Designing a minibinder against Hcp

A protein surface built from β-strands poses a double chemical problem: its backbone offers hydrogen bonds with strict geometry, while its side chains mix polar and nonpolar groups that a partner has to accommodate. The target here is Hcp, the tube protein of the type VI secretion system of Pseudomonadota. All structures and binding effects described are computational estimates and would need testing in the laboratory.

Target sequence: MAVDIHLKIQSIPGESQNEGHKEEMEILAWSWGLTQSGTMHSGTGGGAGKVGIQDISFTKYTDNASPLLVLCACKGEHLPEVILSVRKAAGTSPIDYYTITLKDVLVSSYSTGGSGGEDRFTENFSLNFASFHIQYKIQDAAGNAKAGTEAKWNIPANKSV

Starting binder, 90 residues: DRREELAREIARFFERMRPKYGDGPSQFQIGLAPEGPPSPISVARERVADFQRDFDAFFERLRRDPRFRGIPSLIRSIQEAARATLAQLQ

Predicted starting complex, target first:
């Protein structure tokens, strides 16, 4: 099953023509990690650790959004909201079945590297953020998308929101 | 077409590694079009460096694969982004 990945930043339009995601950035790959430092047992009782949440990294082809991403990184520009959408090309109507919404975002890195003989250059960038909201949707028996599971987290407060 | 094959090879790699690393507090995931939903892997903190070595060896094989001869920049970019994430988990 094929999927499309889009990243929406209001101030940084991309080149997508996809219905529902027009002028969003088309994303080839993204990577993300987190770790929990706590322990369930200690000599005085259980303790909760602090979750380490990494920036999310993205890979895309160079396009119209690229100079704006570079400028945003140089300025340390605050981005109120960024939305990553993963979309199934399912049946009669595609669905955005996996969404990550980031709040209070900075472009934390940008790098590019092309080599001779390639049609399109690729680039990486990463985003730092204050909070995230992950949503997963499921399909019902009629093929309609409905709410599945979700997670929200506020990183400076180290708590769910 | 080459992106689709690359995405499938990466997904197969994660399926192969999952039993080897399958438990731990560090989670790492890659989403790659046009493949399906993200497939995070859980790794013990002390084993993240081992996973990174397996990941790098896998990408070395991808760079030698004739199917992907036309997209070396994409393969490098994906690997570099993932390595940065994995380094932060250590």

In the starting model, the binder's first strand pairs with the target strand around Trp30 to Leu34. The following loop reaches the target's N-terminus, and the binder's third helix lies across the neighbouring sheet. Each step is compared with the working design, the best so far.

Step 1 changes alanine 33 to glutamine and alanine 81 to glutamate, and predicted affinity is lower. Binder Gln33 keeps its backbone bond to target Leu28 and adds packing. In the third helix, Ala81 hardly reaches the target, whereas Glu81 lies against the sheet and hydrogen-bonds to the backbone of target Trp30 and Ser31. Burying a carboxylate may cost more than these bonds repay. Neither substitution is kept.

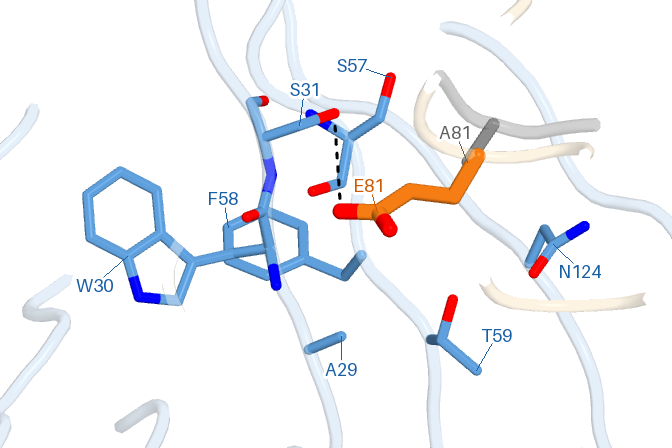
Alanine 81 to glutamate, with the old side chain gray, the new one orange, and target residues including Trp30, Ser31 and Ser57 blue. Each close-up shows one of several predicted models, with close polar atoms joined by dashes; the discussion ignores those that don't recur across predictions.

In step 2, glutamine 29 to leucine with alanine 81 to methionine is predicted to improve binding. Binder Leu29 retains the backbone bond to target Trp32 and packing on Trp30. Met81 settles against target Ala29, Trp30, Ser57, Phe58 and Thr59, plausibly filling the space without glutamate's desolvation cost. Both enter the working design, with their separate contributions unknown.

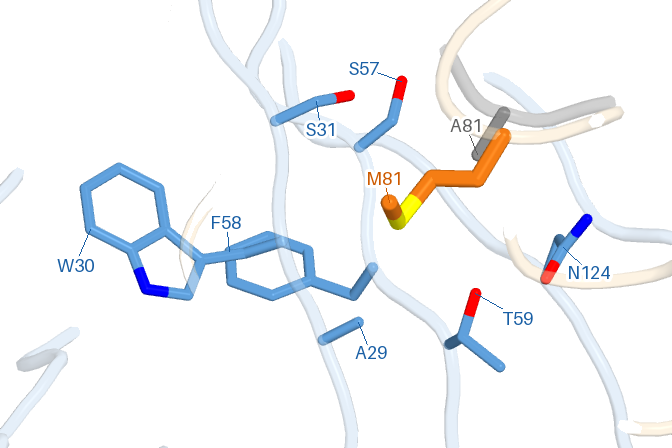
Alanine 81 to methionine, near target Ala29, Trp30, Phe58 and Thr59.

Step 3 combines glutamine 27 to histidine, leucine 29 to glutamine, serine 77 to alanine and methionine 81 to alanine. The modelled interface deteriorates. The two strand positions keep their contacts, but binder residue 77 loses its hydrogen bond to target Thr122, and residue 81 withdraws from the sheet. The lost methionine packing is a likely cause, though not isolated. The set is discarded.

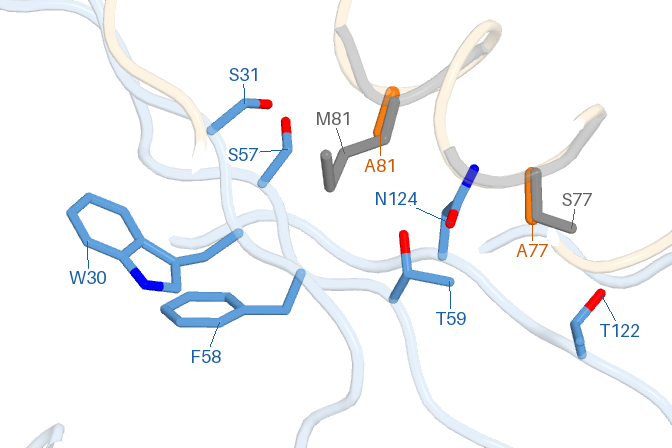
Methionine 81 to alanine and serine 77 to alanine, with target Trp30, Thr59, Thr122 and Asn124.

Threonine 85 to aspartate, step 4, is predicted to be neutral. This binder helix position keeps a hydrogen bond to target Ser31 and adds bonds to Ser57 and Gln54, but stops packing on Trp32. The gains and losses may cancel, and threonine stays.

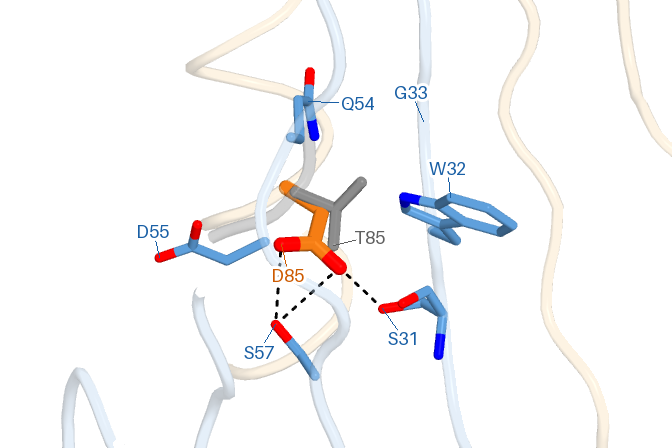
Threonine 85 to aspartate, near target Ser31, Trp32, Gln54 and Ser57.

Step 5, glycine 31 to methionine with leucine 32 to glutamine, underperforms in silico. Binder Gln32 packs on target Ala29 as leucine did. Met31 touches target Trp30 and Val86 but loses glycine's backbone bond to Trp30, and further along the strand, bonds to target Thr35 and Gln36 disappear. The added bulk may disturb strand pairing. Both substitutions are dropped.

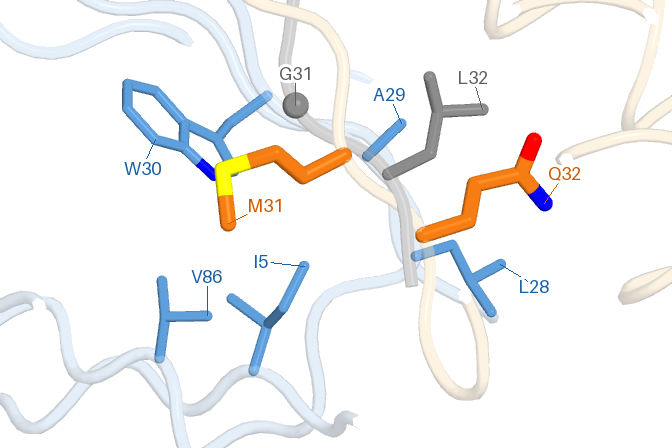
Glycine 31 to methionine and leucine 32 to glutamine, with target Ala29, Trp30 and Val86.

With proline 34 to glycine in step 6, predicted affinity is higher. In the working design, this binder loop proline only packs on target Ala2; glycine instead forms a backbone hydrogen bond with Val3. Its flexibility probably lets the loop align with the target's N-terminal segment. Gly34 is carried forward.

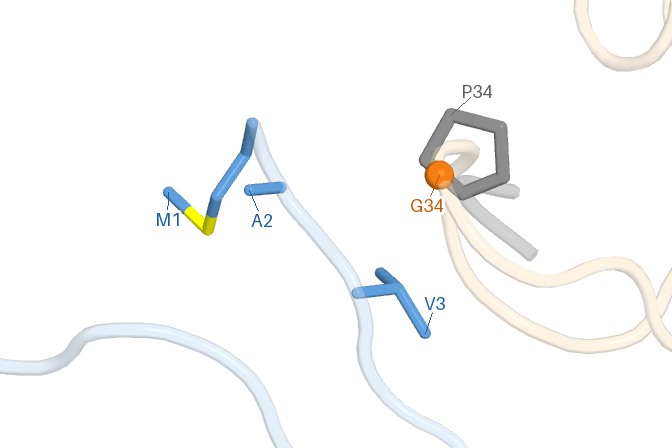
Proline 34 to glycine, beside target Met1, Ala2 and Val3.

Step 7 introduces glycine 36 to glutamate, proline 37 to methionine, serine 73 to aspartate and serine 77 to alanine, and the modelled interface improves. In the binder loop, Glu36 makes a salt bridge to target Lys88 where glycine had little contact. Met37 trades packing on target Tyr97 for a backbone bond to it, and packs on Trp30 and Tyr98.

In the helix, binder Asp73 keeps serine's bonds to target Ser115 and adds packing, despite the like charge of nearby Glu118. Ala77 gives up the bond to target Thr122. The new loop contacts offer a plausible explanation, but no single substitution can be credited. All four join the working design.

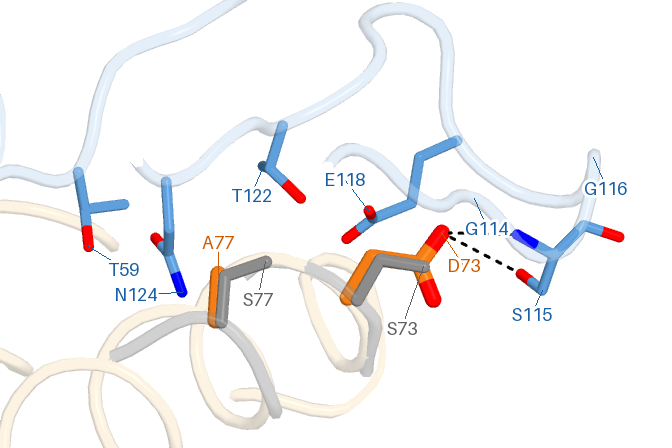
Serine 73 to aspartate and serine 77 to alanine, with target Ser115, Glu118, Thr122 and Asn124.

Step 8 brings isoleucine 30 to valine, arginine 45 to glutamine, isoleucine 78 to threonine and threonine 85 to glutamine, a combination predicted to be deleterious. Binder positions 30 and 45 have little target contact before or after. Gln85 adds hydrogen bonds to target Gln54, Asp55 and Ser57, while Thr78 largely loses isoleucine's packing on target Ala29 and Thr59. That nonpolar contact may be worth more than the new bonds. None is retained.

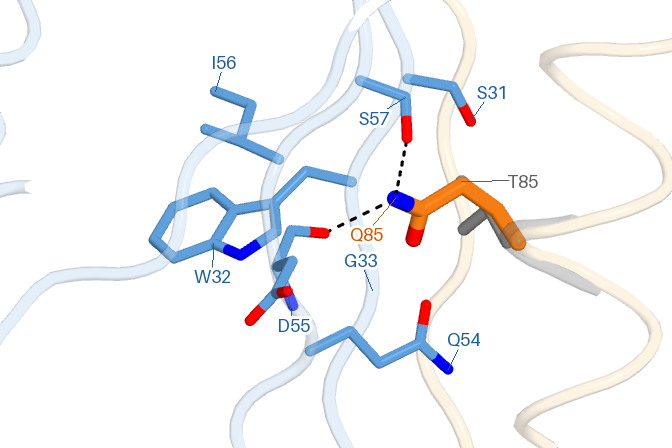
Threonine 85 to glutamine, near target Ser31, Gln54, Asp55 and Ser57.

In step 9, proline 25 to valine and glycine 31 to isoleucine are together predicted to impair binding severely. Binder residue 25 loses its backbone bond to target Gln36. Ile31 keeps its backbone bond and packs on target Trp30, but binder Met37 loses contact with that ring. A frayed strand end and crowding at the tryptophan could both contribute, and the pair is rejected.

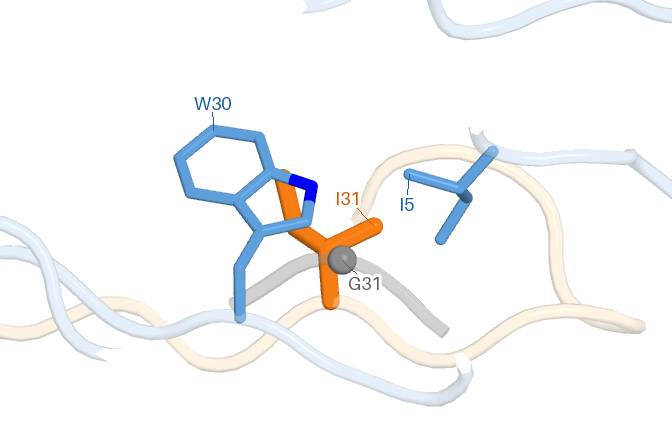
Glycine 31 to isoleucine, with target Ile5 and Trp30.

Alanine 77 to leucine, step 10, leaves predicted affinity about the same. The larger side chain packs on target Thr122 and Asn124 and preserves the backbone bond to Asn124. However, binder Leu74 loses its own contact with Thr122, so one leucine may merely replace another. Alanine remains.

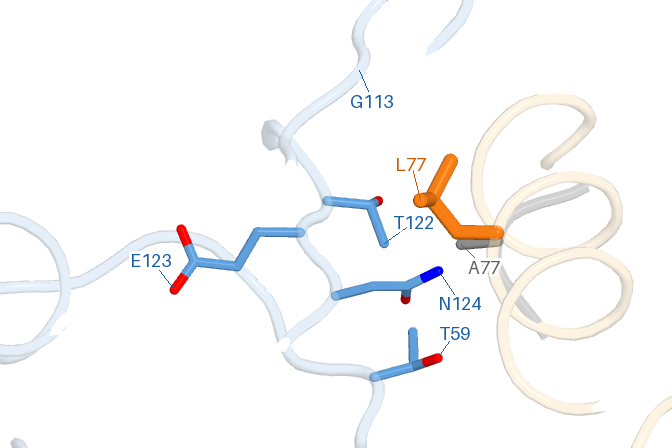
Alanine 77 to leucine, against target Thr122 and Asn124.

Step 11, glutamine 88 to threonine, makes no appreciable difference in silico. Near the end of the binder's third helix, both residues pack on target Gln54 and hydrogen-bond to it, glutamine through its backbone and threonine through its side chain. The exchange appears even, and glutamine is kept.

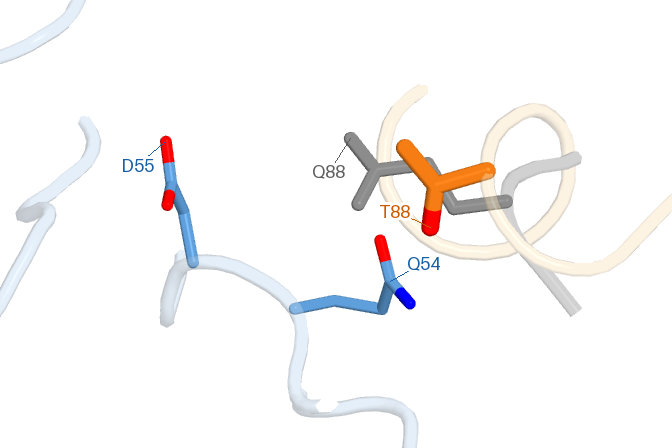
Glutamine 88 to threonine, beside target Gln54 and Asp55.

For step 12, glutamine 27 to lysine with alanine 33 to leucine, the predicted effect is neutral. Binder Lys27 adds packing on target Leu34, and Leu33 swaps contact with target Ile5 for Asp4. Both preserve their backbone bonds, to target Leu34 and Leu28 respectively, which may be what matters most at these positions. The working design is unchanged.

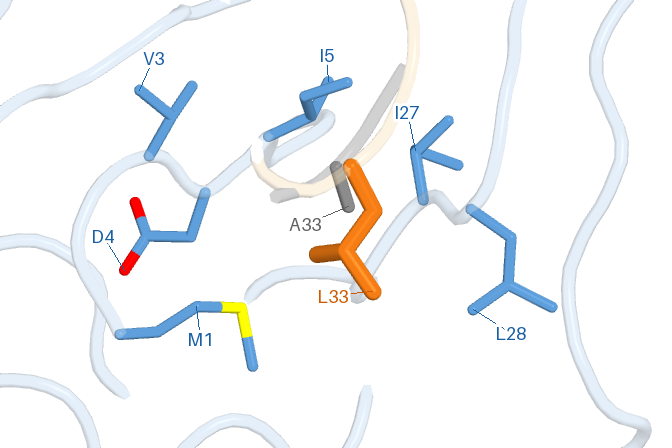
Alanine 33 to leucine, near target Asp4, Ile5 and Leu28.

Step 13 pairs glutamine 27 to tyrosine with aspartate 73 to arginine, and the modelled interface neither improves nor deteriorates. Binder Tyr27 maintains strand pairing and packs on target Leu34. Arg73 leaves target Ser115 and Glu118 for backbone bonds to Gly117 and Asp119 and packing on Phe121. This target loop seems to offer alternative partners of similar value. Neither substitution is adopted.

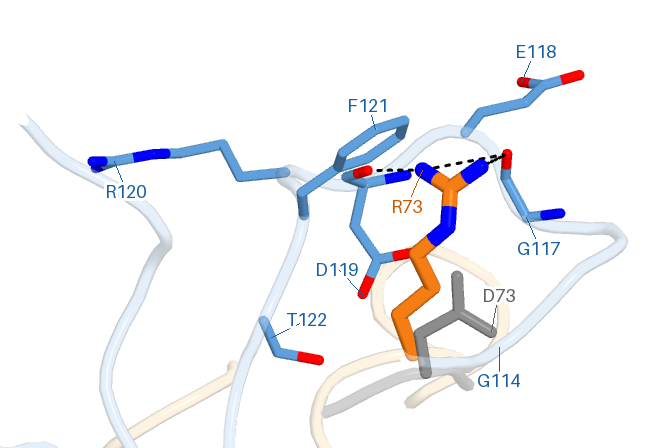
Aspartate 73 to arginine, with target Gly117, Glu118, Asp119 and Phe121.

After glycine 34 to alanine and isoleucine 71 to valine in step 14, predicted affinity is much lower. Binder Ala34 still bonds to the backbone of target Val3, and residue 71 only grazes target Glu118 in either form. Nearby, binder Ala33 loses target Ile5 and Met37 loses Trp30, but the contacts do not explain so large a drop. Loop strain or poorer packing within the binder are possibilities. Both are discarded.

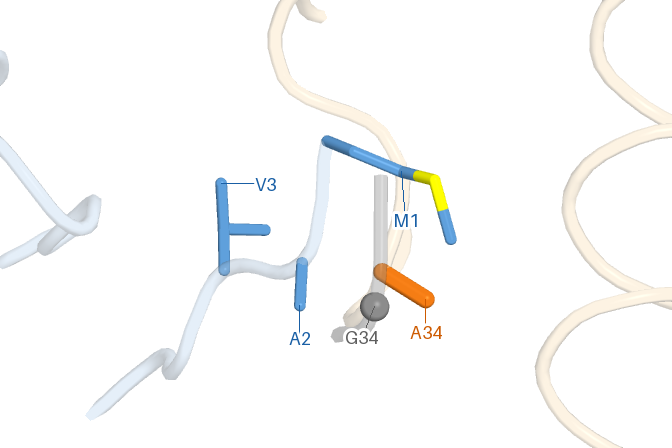
Glycine 34 to alanine, beside target Met1, Ala2 and Val3.

Step 15, glutamate 80 to lysine, is predicted to have little effect on binding. Either side chain at this binder helix position only brushes target Asn124, so the charge reversal probably goes unfelt. Glutamate stays.

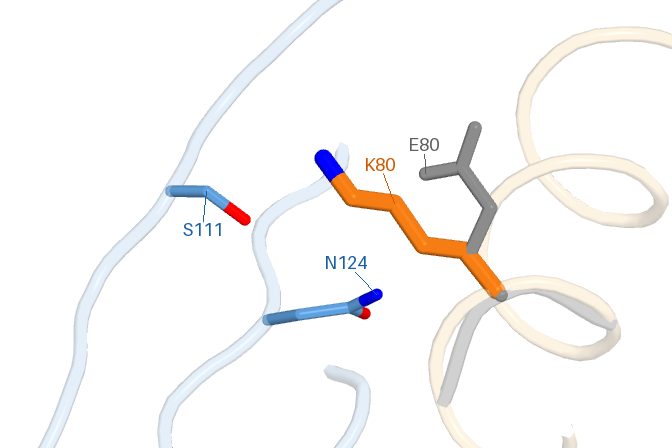
Glutamate 80 to lysine, near target Ser111 and Asn124.

Aspartate 73 to histidine, step 16, performs on a par with the working design in silico. Binder His73 bonds to the backbone of target Ser115 and Gly116 and packs on Glu118. Removing the like-charge pairing brings no net gain, perhaps because some packing and a bond to Ser115 go with it. Aspartate is retained.

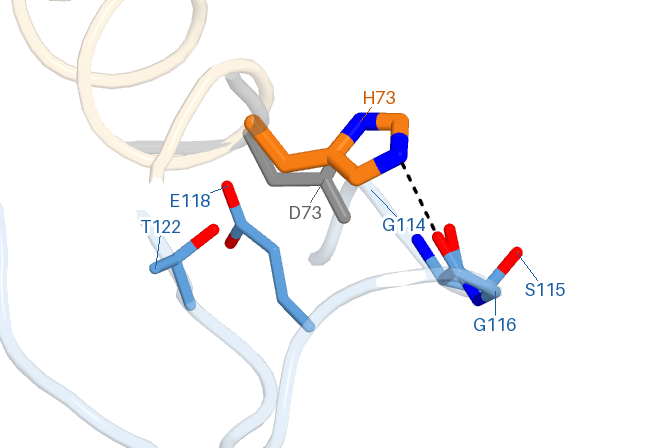
Aspartate 73 to histidine, with target Ser115, Gly116 and Glu118.

In step 17, glycine 31 to aspartate with glutamate 35 to aspartate is predicted to impair binding. Binder residue 35 stays marginal to target Val3. Asp31 keeps the backbone bond to target Trp30 and adds a side-chain bond and packing, while binder Leu29 loses contact with target Trp32. As with methionine and isoleucine, a side chain at 31 may be hard to accommodate. The pair is dropped.

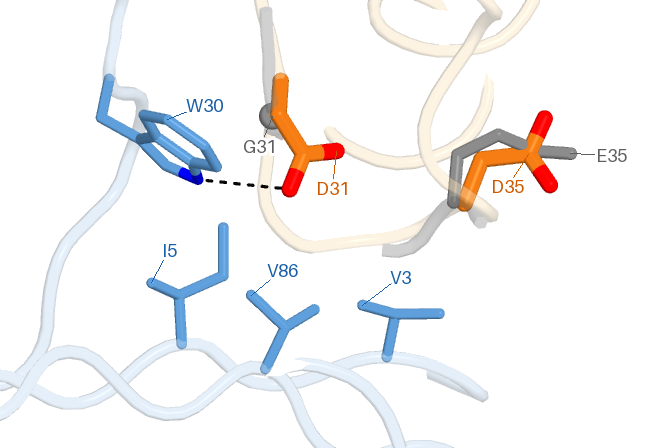
Glycine 31 to aspartate and glutamate 35 to aspartate, with target Val3, Trp30 and Val86.

The best design overall is the one from step 7, carrying Leu29, Gly34, Glu36, Met37, Asp73, Ala77 and Met81. It far outperforms the starting binder in silico, and its interface is predicted with confidence.

Final sequence: DRREELAREIARFFERMRPKYGDGPSQFLIGLAGEEMPSPISVARERVADFQRDFDAFFERLRRDPRFRGIPDLIRAIQEMARATLAQLQ

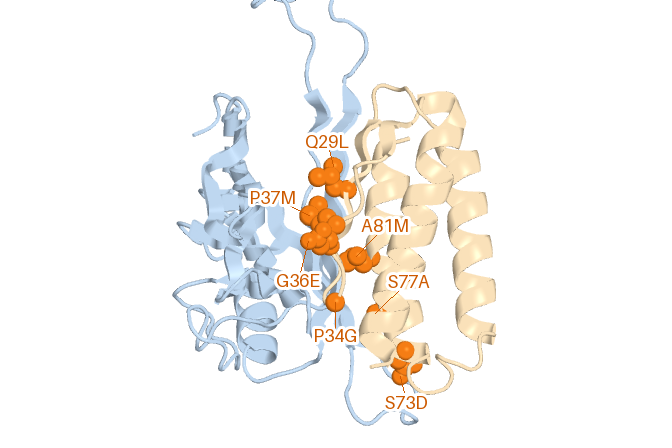
The final complex, with the target pale blue, the binder pale orange and side chains that differ from the start as orange spheres.

The predictions favor a binder that keeps its backbone paired with target Leu28 to Gln36 and reaches target Val3 through a flexible Gly34. They also favor glycine at binder position 31, facing target Trp30: every replacement fares worse, although each comes with a second substitution. Nonpolar side chains appear to suit the sheet around target Ala29, Trp30 and Thr59, where binder Ile78 and Met81 sit. In the loop, the favored combination includes an acidic residue 36 facing target Lys88 and a methionine 37 on target Trp30 and Tyr98.

Binder positions 27, 33, 73, 77, 80, 85 and 88 each tolerate some variation in the models, and extra contacts there bring no evident gain. The predictions argue for avoiding a charged or very small residue at 81, a smaller polar one at 78, side chains at 31 and 34, and substitutions that cost the strand its backbone hydrogen bonds.